# Designing a minibinder for an autophagy-related protein

Oily side chains, charged lysines and an exposed strand edge share one site on this autophagy-related protein from Heterotrichida. A binder must cover the oily surface while giving polar groups partners that make up for the water they lose. Structures and outcomes here are all computer predictions, with nothing measured in a lab.

Target: MSKSEIKEFKEKTPIEERKAKAAQMLQDNTDKFPIVLLRSKTCKYSLPAHKFIIDGNMTVGGFICAVRKYLWLKPTEGLYLYLQDTLPMLNVKLSDLYRTYSDPDGFLYMVYTNQEDKGF

Starting binder: EEEEEILKEFKSNTFIMFLDDDDDDDDDYLHPYAFVTDSGTFYLVDKNGKLVTIEKLKEIIEKVKNEDIKEFLKRVLKQKLQ

Each candidate is built from and compared with the parent, the best design so far. Replacements are always in the binder, and target residues are marked as such.

## The strands and their surroundings

Problem: What does V36W/N66F do to the starting design?

Solution: It is expected to reduce affinity sharply. In the second strand, W36 keeps valine's contacts with target K69 and Y70 and reaches target W72, but binder D38 loses its salt bridge to target K69. Loop residue F66 makes no lasting contact. Added bulk may be unwelcome, though neither replacement is tested alone.

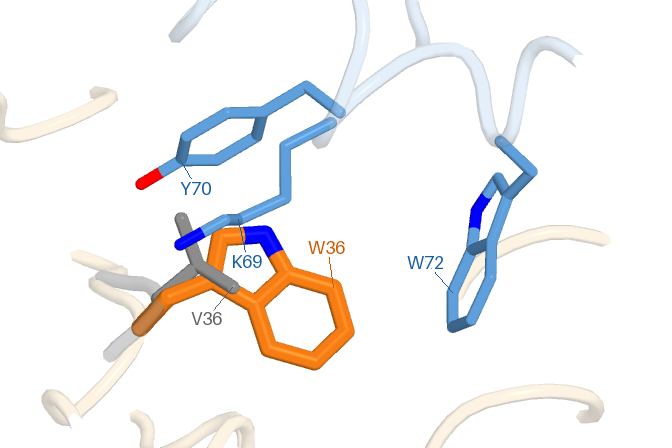
V36W beside target K69, Y70 and W72, with the old side chain gray, the new one orange and target residues blue. Dashes in these pictures mark polar contacts in a single prediction; a bond that most other predictions lack is treated as absent in the text.

Problem: How does N66S fare?

Solution: The prediction is essentially unchanged, and the parent stays. Asparagine only grazes target P48 and serine has no stable partner, suggesting that this loop position contributes little.

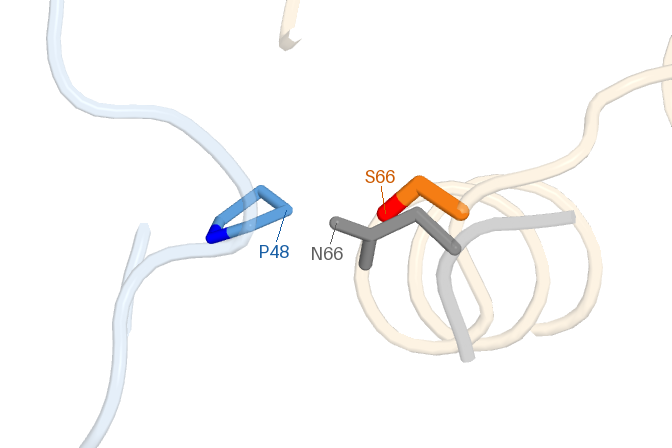
N66S near target P48.

Problem: What follows from L19Y/F72E?

Solution: The candidate comes out far behind, with no reliable predicted placement. In the parent, loop residue L19 brushes target P48 and A49, while F72, in the third helix, rests against target P48, Y70 and W72. A charge probably suits those rings poorly, but the tyrosine could also be responsible.

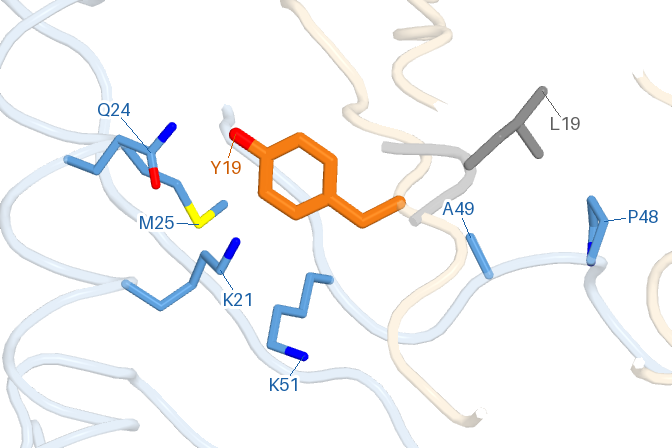
L19Y with target K21, P48, A49 and K51.

Problem: What is the effect of K11N/F42D?

Solution: The modelled interface deteriorates, and the binder shifts. N11, in the first helix, loses a backbone hydrogen bond to target K32. In the third strand, D42 trades packing against target Y70 and W72 for a salt bridge to target K69 and a hydrogen bond to target Y70. These polar links may not repay the lost aromatic cover.

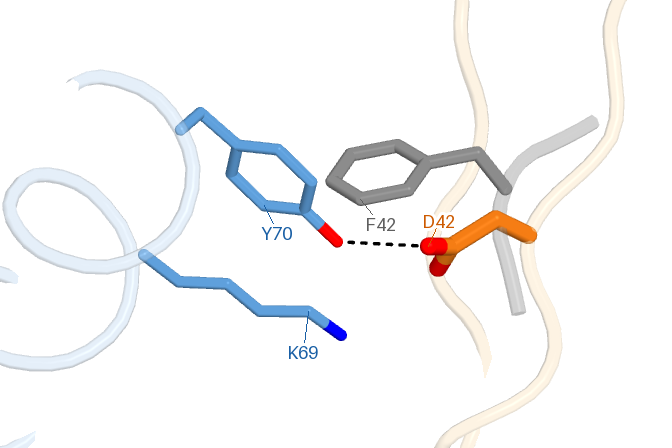
F42D with target K69 and Y70, the old binder laid onto the new pose.

Problem: How does T14P/F18E compare?

Solution: It is predicted to boost binding and becomes the parent. Loop residue P14 keeps the backbone hydrogen bond to target D55 and adds contact with target M58. In the first strand, E18 gives up packing against target M25, K51 and I53 for a salt bridge to target K21, retaining its backbone bond to target K51. Proline's rigidity, the charge pairing or both could help.

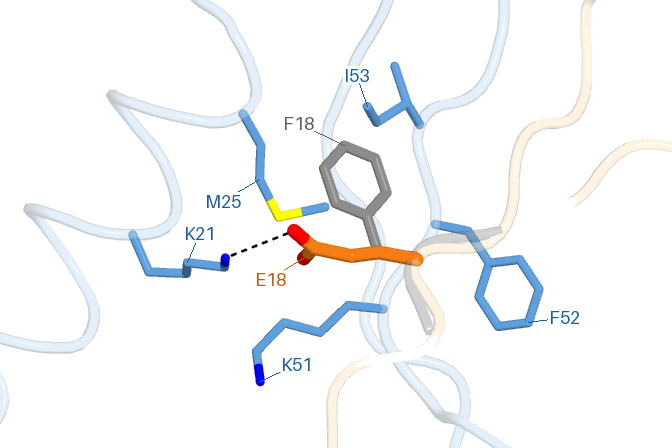
F18E among target K21, M25, K51 and I53.

## The third helix and nearby strands

Problem: What does R75K change?

Solution: The prediction stays level, so the parent is kept. Both long, positive side chains lie against target W72 from the third helix, and appear interchangeable.

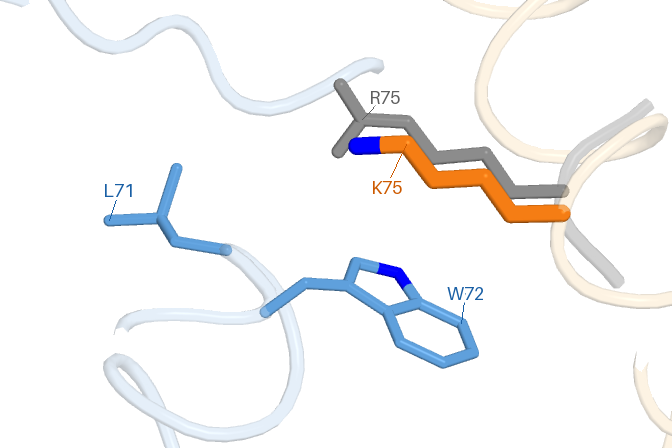
R75K beside target L71 and W72.

Problem: What comes of M17W/F42I/I69W?

Solution: It is predicted to diminish binding. First-strand W17 adds target L47 to methionine's partners, target P48, A49, F52 and Y70. I42 still meets target Y70 and W72, and helical W69 still meets target P48. Binder L19 loses target P48, hinting at crowding, but the cause is unclear.

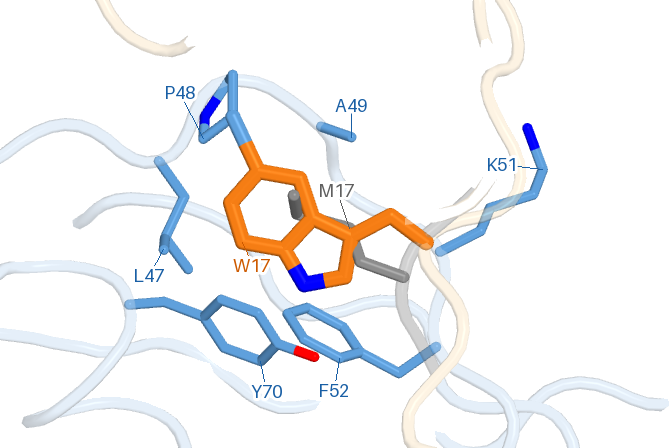
M17W with target L47, P48, A49, F52 and Y70.

Problem: What happens with D68N/F72E?

Solution: The modelled interface deteriorates severely. In the third helix, N68 loses aspartate's hydrogen bond to target S46. E72 still touches target P48 and gains a hydrogen bond to target W72, but the cost of drawing a carboxylate out of water may outweigh that gain.

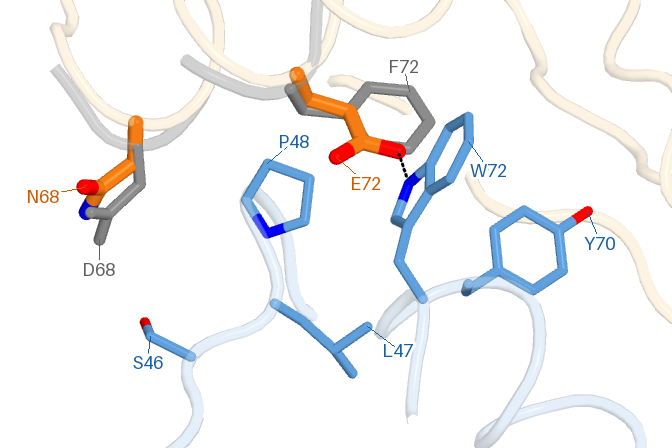
F72E and D68N with target S46, P48, Y70 and W72.

## The paired strand and adjoining loop

Problem: How does I16F/D20T perform?

Solution: It comes out behind in the prediction. First-strand F16 keeps its backbone pairing with target I53 and packs against target K32 and I53, but backbone bonds from binder K11 to target K32 and binder F15 to target Y70 disappear. In the loop, T20 forfeits a salt bridge to target K21. Either loss might matter.

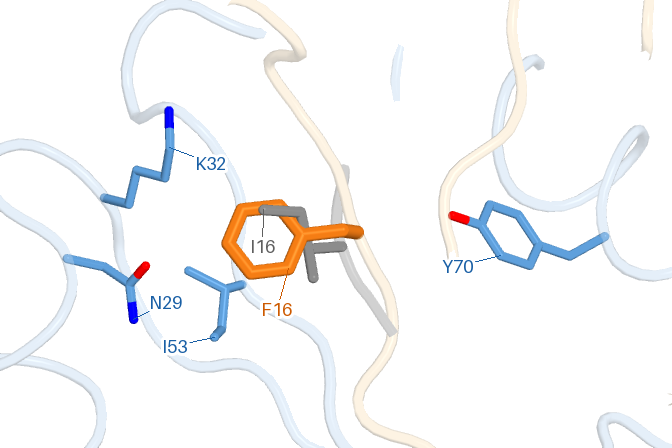
I16F near target N29, K32 and I53.

Problem: What about I16V/E18Y?

Solution: The pair is expected to reduce affinity. V16 remains paired with target I53. Y18 packs against target M25, K51 and I53 and hydrogen-bonds to target N29, but has no salt bridge to target K21. This fits a preference for acid at 18, although valine may contribute.

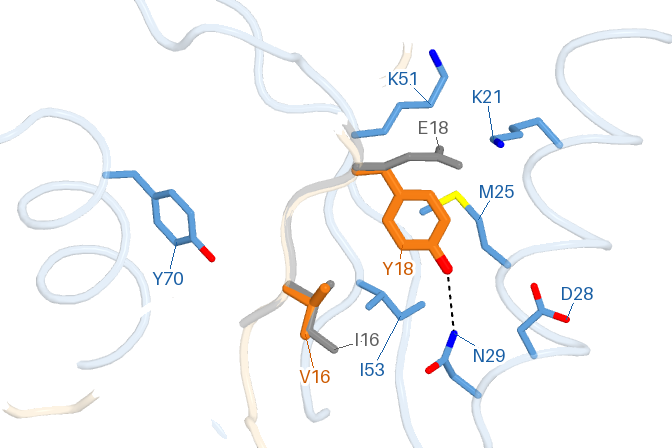
E18Y and I16V with target K21, M25, N29, K51 and I53.

Problem: Where does D22N/A34E/F72E land?

Solution: It lands far behind, and its predicted position is too uncertain to interpret. In the parent, loop residue D22 forms a salt bridge with target K51, second-strand A34 makes a backbone bond to target Y70, and F72 covers target P48. Glutamate at 72 is again suspect, though never isolated.

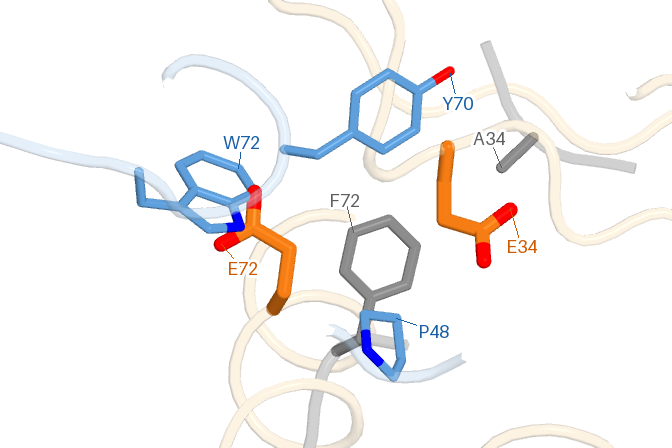
F72E and A34E with target P48, Y70 and W72, the variant laid onto the earlier design's pose.

Problem: What does D20N do?

Solution: Predicted binding holds steady, and the parent remains. The salt bridge to target K21 goes, while binder D38 regains one with target K69. The charge at 20 seems dispensable, perhaps because binder E18 also pairs with target K21.

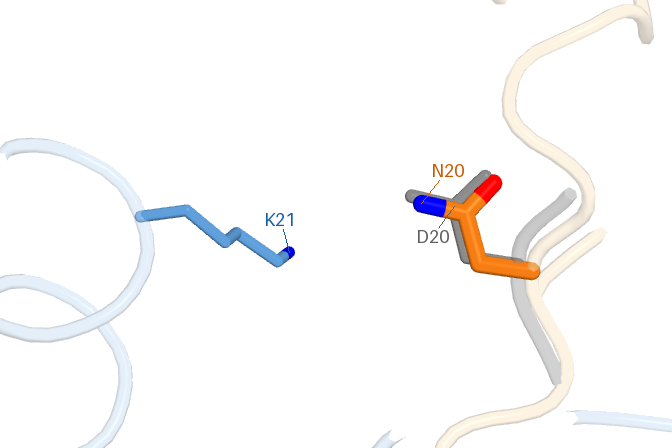
D20N beside target K21.

## The hydrophobic pocket and its rim

Problem: How does F15V/F72I fare?

Solution: It is expected to reduce affinity greatly. First-strand V15 stays in the pocket of target F52, I54, M58, F63 and A66, but loses phenylalanine's packing with target V67 and Y70. I72 touches target P48 and W72. The contacts alone do not reveal which replacement is costly.

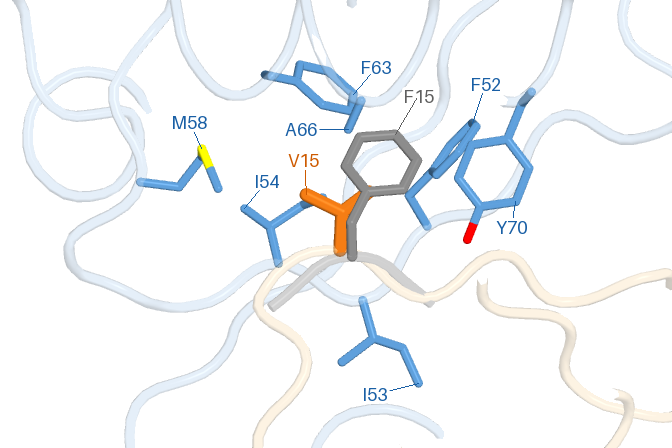
F15V among target F52, I54, M58, F63, A66 and Y70.

Problem: What results from D22Y/A34V/F35L?

Solution: The modelled interface deteriorates markedly. Y22 loses the salt bridge to target K51. In the second strand, V34 adds packing against target Y70, which L35, like its predecessor, only skims. Binder F15 loses its backbone bond to target Y70, so crowding there or the missing charge could be responsible.

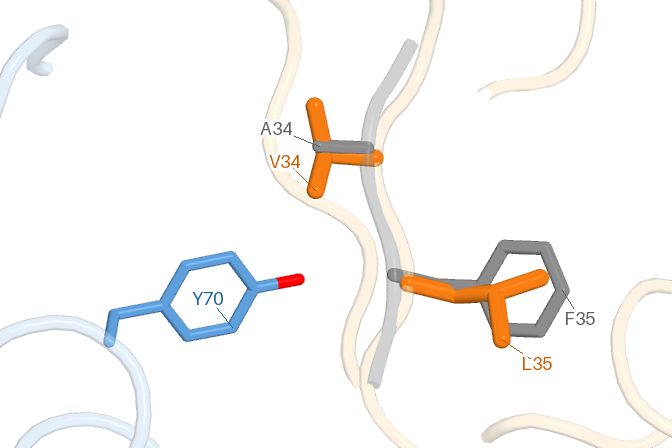
A34V and F35L beside target Y70.

Problem: What does F15V do alone?

Solution: It comes out ahead in the prediction and becomes the parent. Valine again fits the pocket with fewer partners and keeps the backbone bond to target Y70. Its branched shape favors strands, a possible explanation where the contacts offer none. The previous setback with F15V therefore points to F72I, alone or in combination.

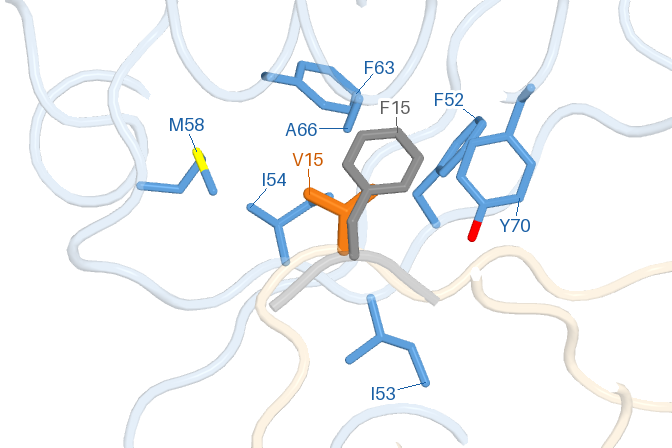
F15V with target F52, I54, M58, F63, A66 and Y70.

Problem: How does D68I/F72W/R75K compare?

Solution: It is expected to enhance affinity, and all three replacements carry forward. I68 packs against target S46, which aspartate now only grazes. Binder W72 keeps contact with target P48 and hydrogen-bonds to the backbone of target Y70, which phenylalanine's ring cannot do. K75 stays against target W72, joined by binder Q79. Since R75K alone was neutral, the other two are likelier contributors.

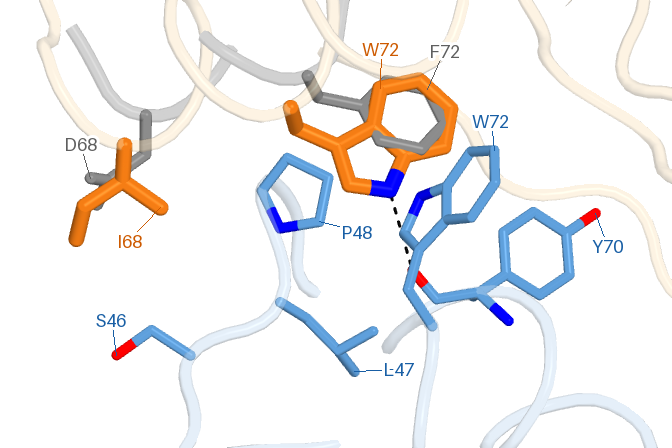
F72W and D68I with target S46, P48, Y70 and W72.

## The flanks of the paired strand

Problem: What is the effect of D22E/A34K/V36A?

Solution: It is predicted to diminish binding substantially. E22 preserves the salt bridge to target K51, but K34 loses the backbone bond to target Y70, and A36 gives up packing against target K69 and Y70. The second strand is the likelier source of trouble, despite new bonds to target Y70 from binder M17 and F35.

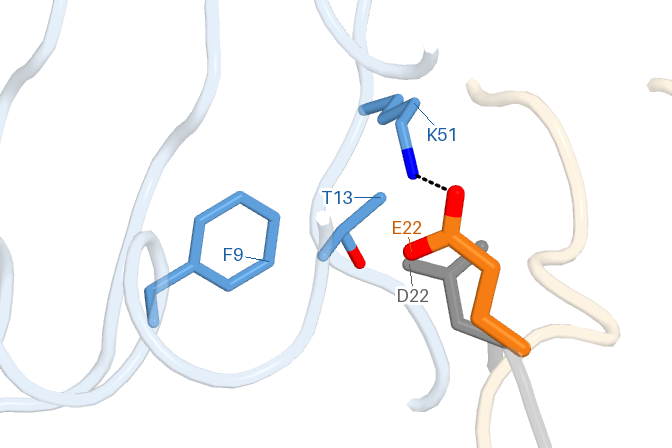
D22E near target F9, T13 and K51.

Problem: What happens with I16R/I68M/W72F?

Solution: The candidate falls behind in the prediction. R16 hydrogen-bonds to target N29 but brings positive charge close to target K32, which loses its bond with binder K11. M68 still touches target S46, while F72 lacks tryptophan's bond to target Y70. Repulsion and lost bonds are both plausible causes.

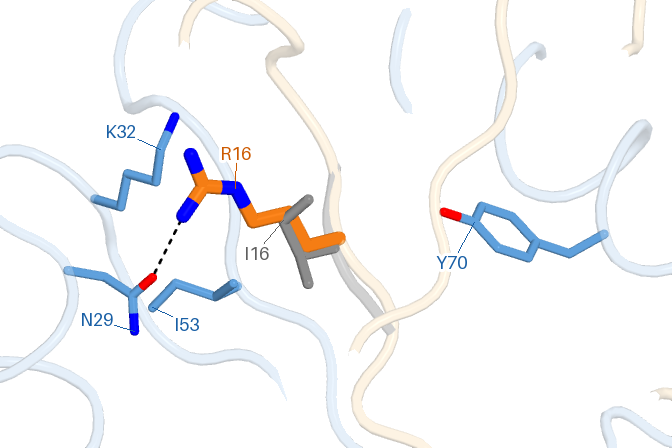
I16R near target N29, K32 and I53.

Problem: What does T37N/L51E do?

Solution: The modelled interface deteriorates. Second-strand position 37 hardly reaches target K69 before or after, and binder loop position 51 has no lasting target partner. Contacts do not explain this result; an effect on the binder's own fold is possible.

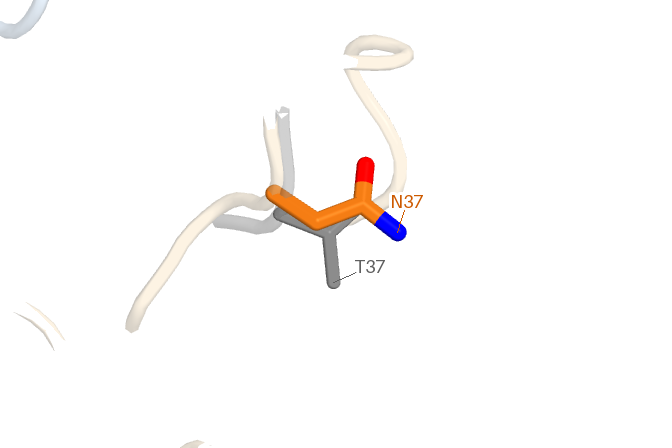
T37N, with no target residue close enough to be drawn.

## What the target asks of a binder

The best design carries T14P/F15V/F18E/D68I/F72W/R75K and comes out far ahead of the start, with a confidently predicted interface.

Final binder: EEEEEILKEFKSNPVIMELDDDDDDDDDYLHPYAFVTDSGTFYLVDKNGKLVTIEKLKEIIEKVKNEIIKEWLKKVLKQKLQ

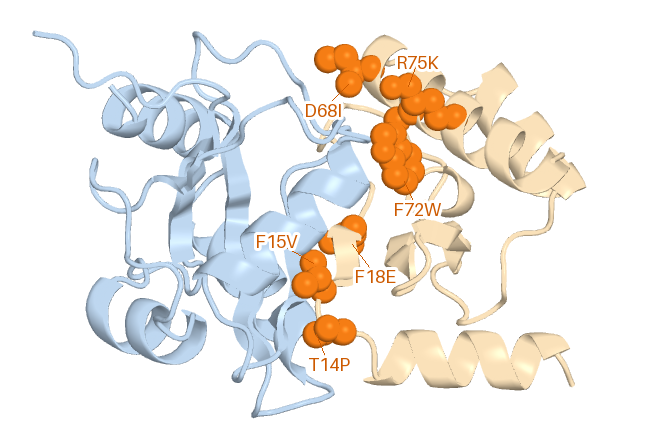
The final complex, with the target pale blue, the binder pale orange and side chains that differ from the start as orange spheres.

The predictions favor a binder whose residues 14, 16 and 18 pair backbones with target D55, I53 and K51. Along that stretch they favor compact, nonpolar valine in the pocket at 15, isoleucine at 16 and methionine at 17, with proline at 14 and glutamate at 18 supported as a pair. An acid at 22 meets target K51, whereas the charge at 20 appears optional.

Around target P48, Y70 and W72, they favor small alanine at binder 34, valine at 36, phenylalanine at 42 and an aromatic at 72. Tryptophan there, accompanied by isoleucine at 68, does best, and either lysine or arginine serves at 75.

They argue against acids at 42 or 72, positive charge at 16 and extra bulk at 17, 34 or 36, although each warning comes from combined replacements. More contacts alone do not mean stronger predicted binding.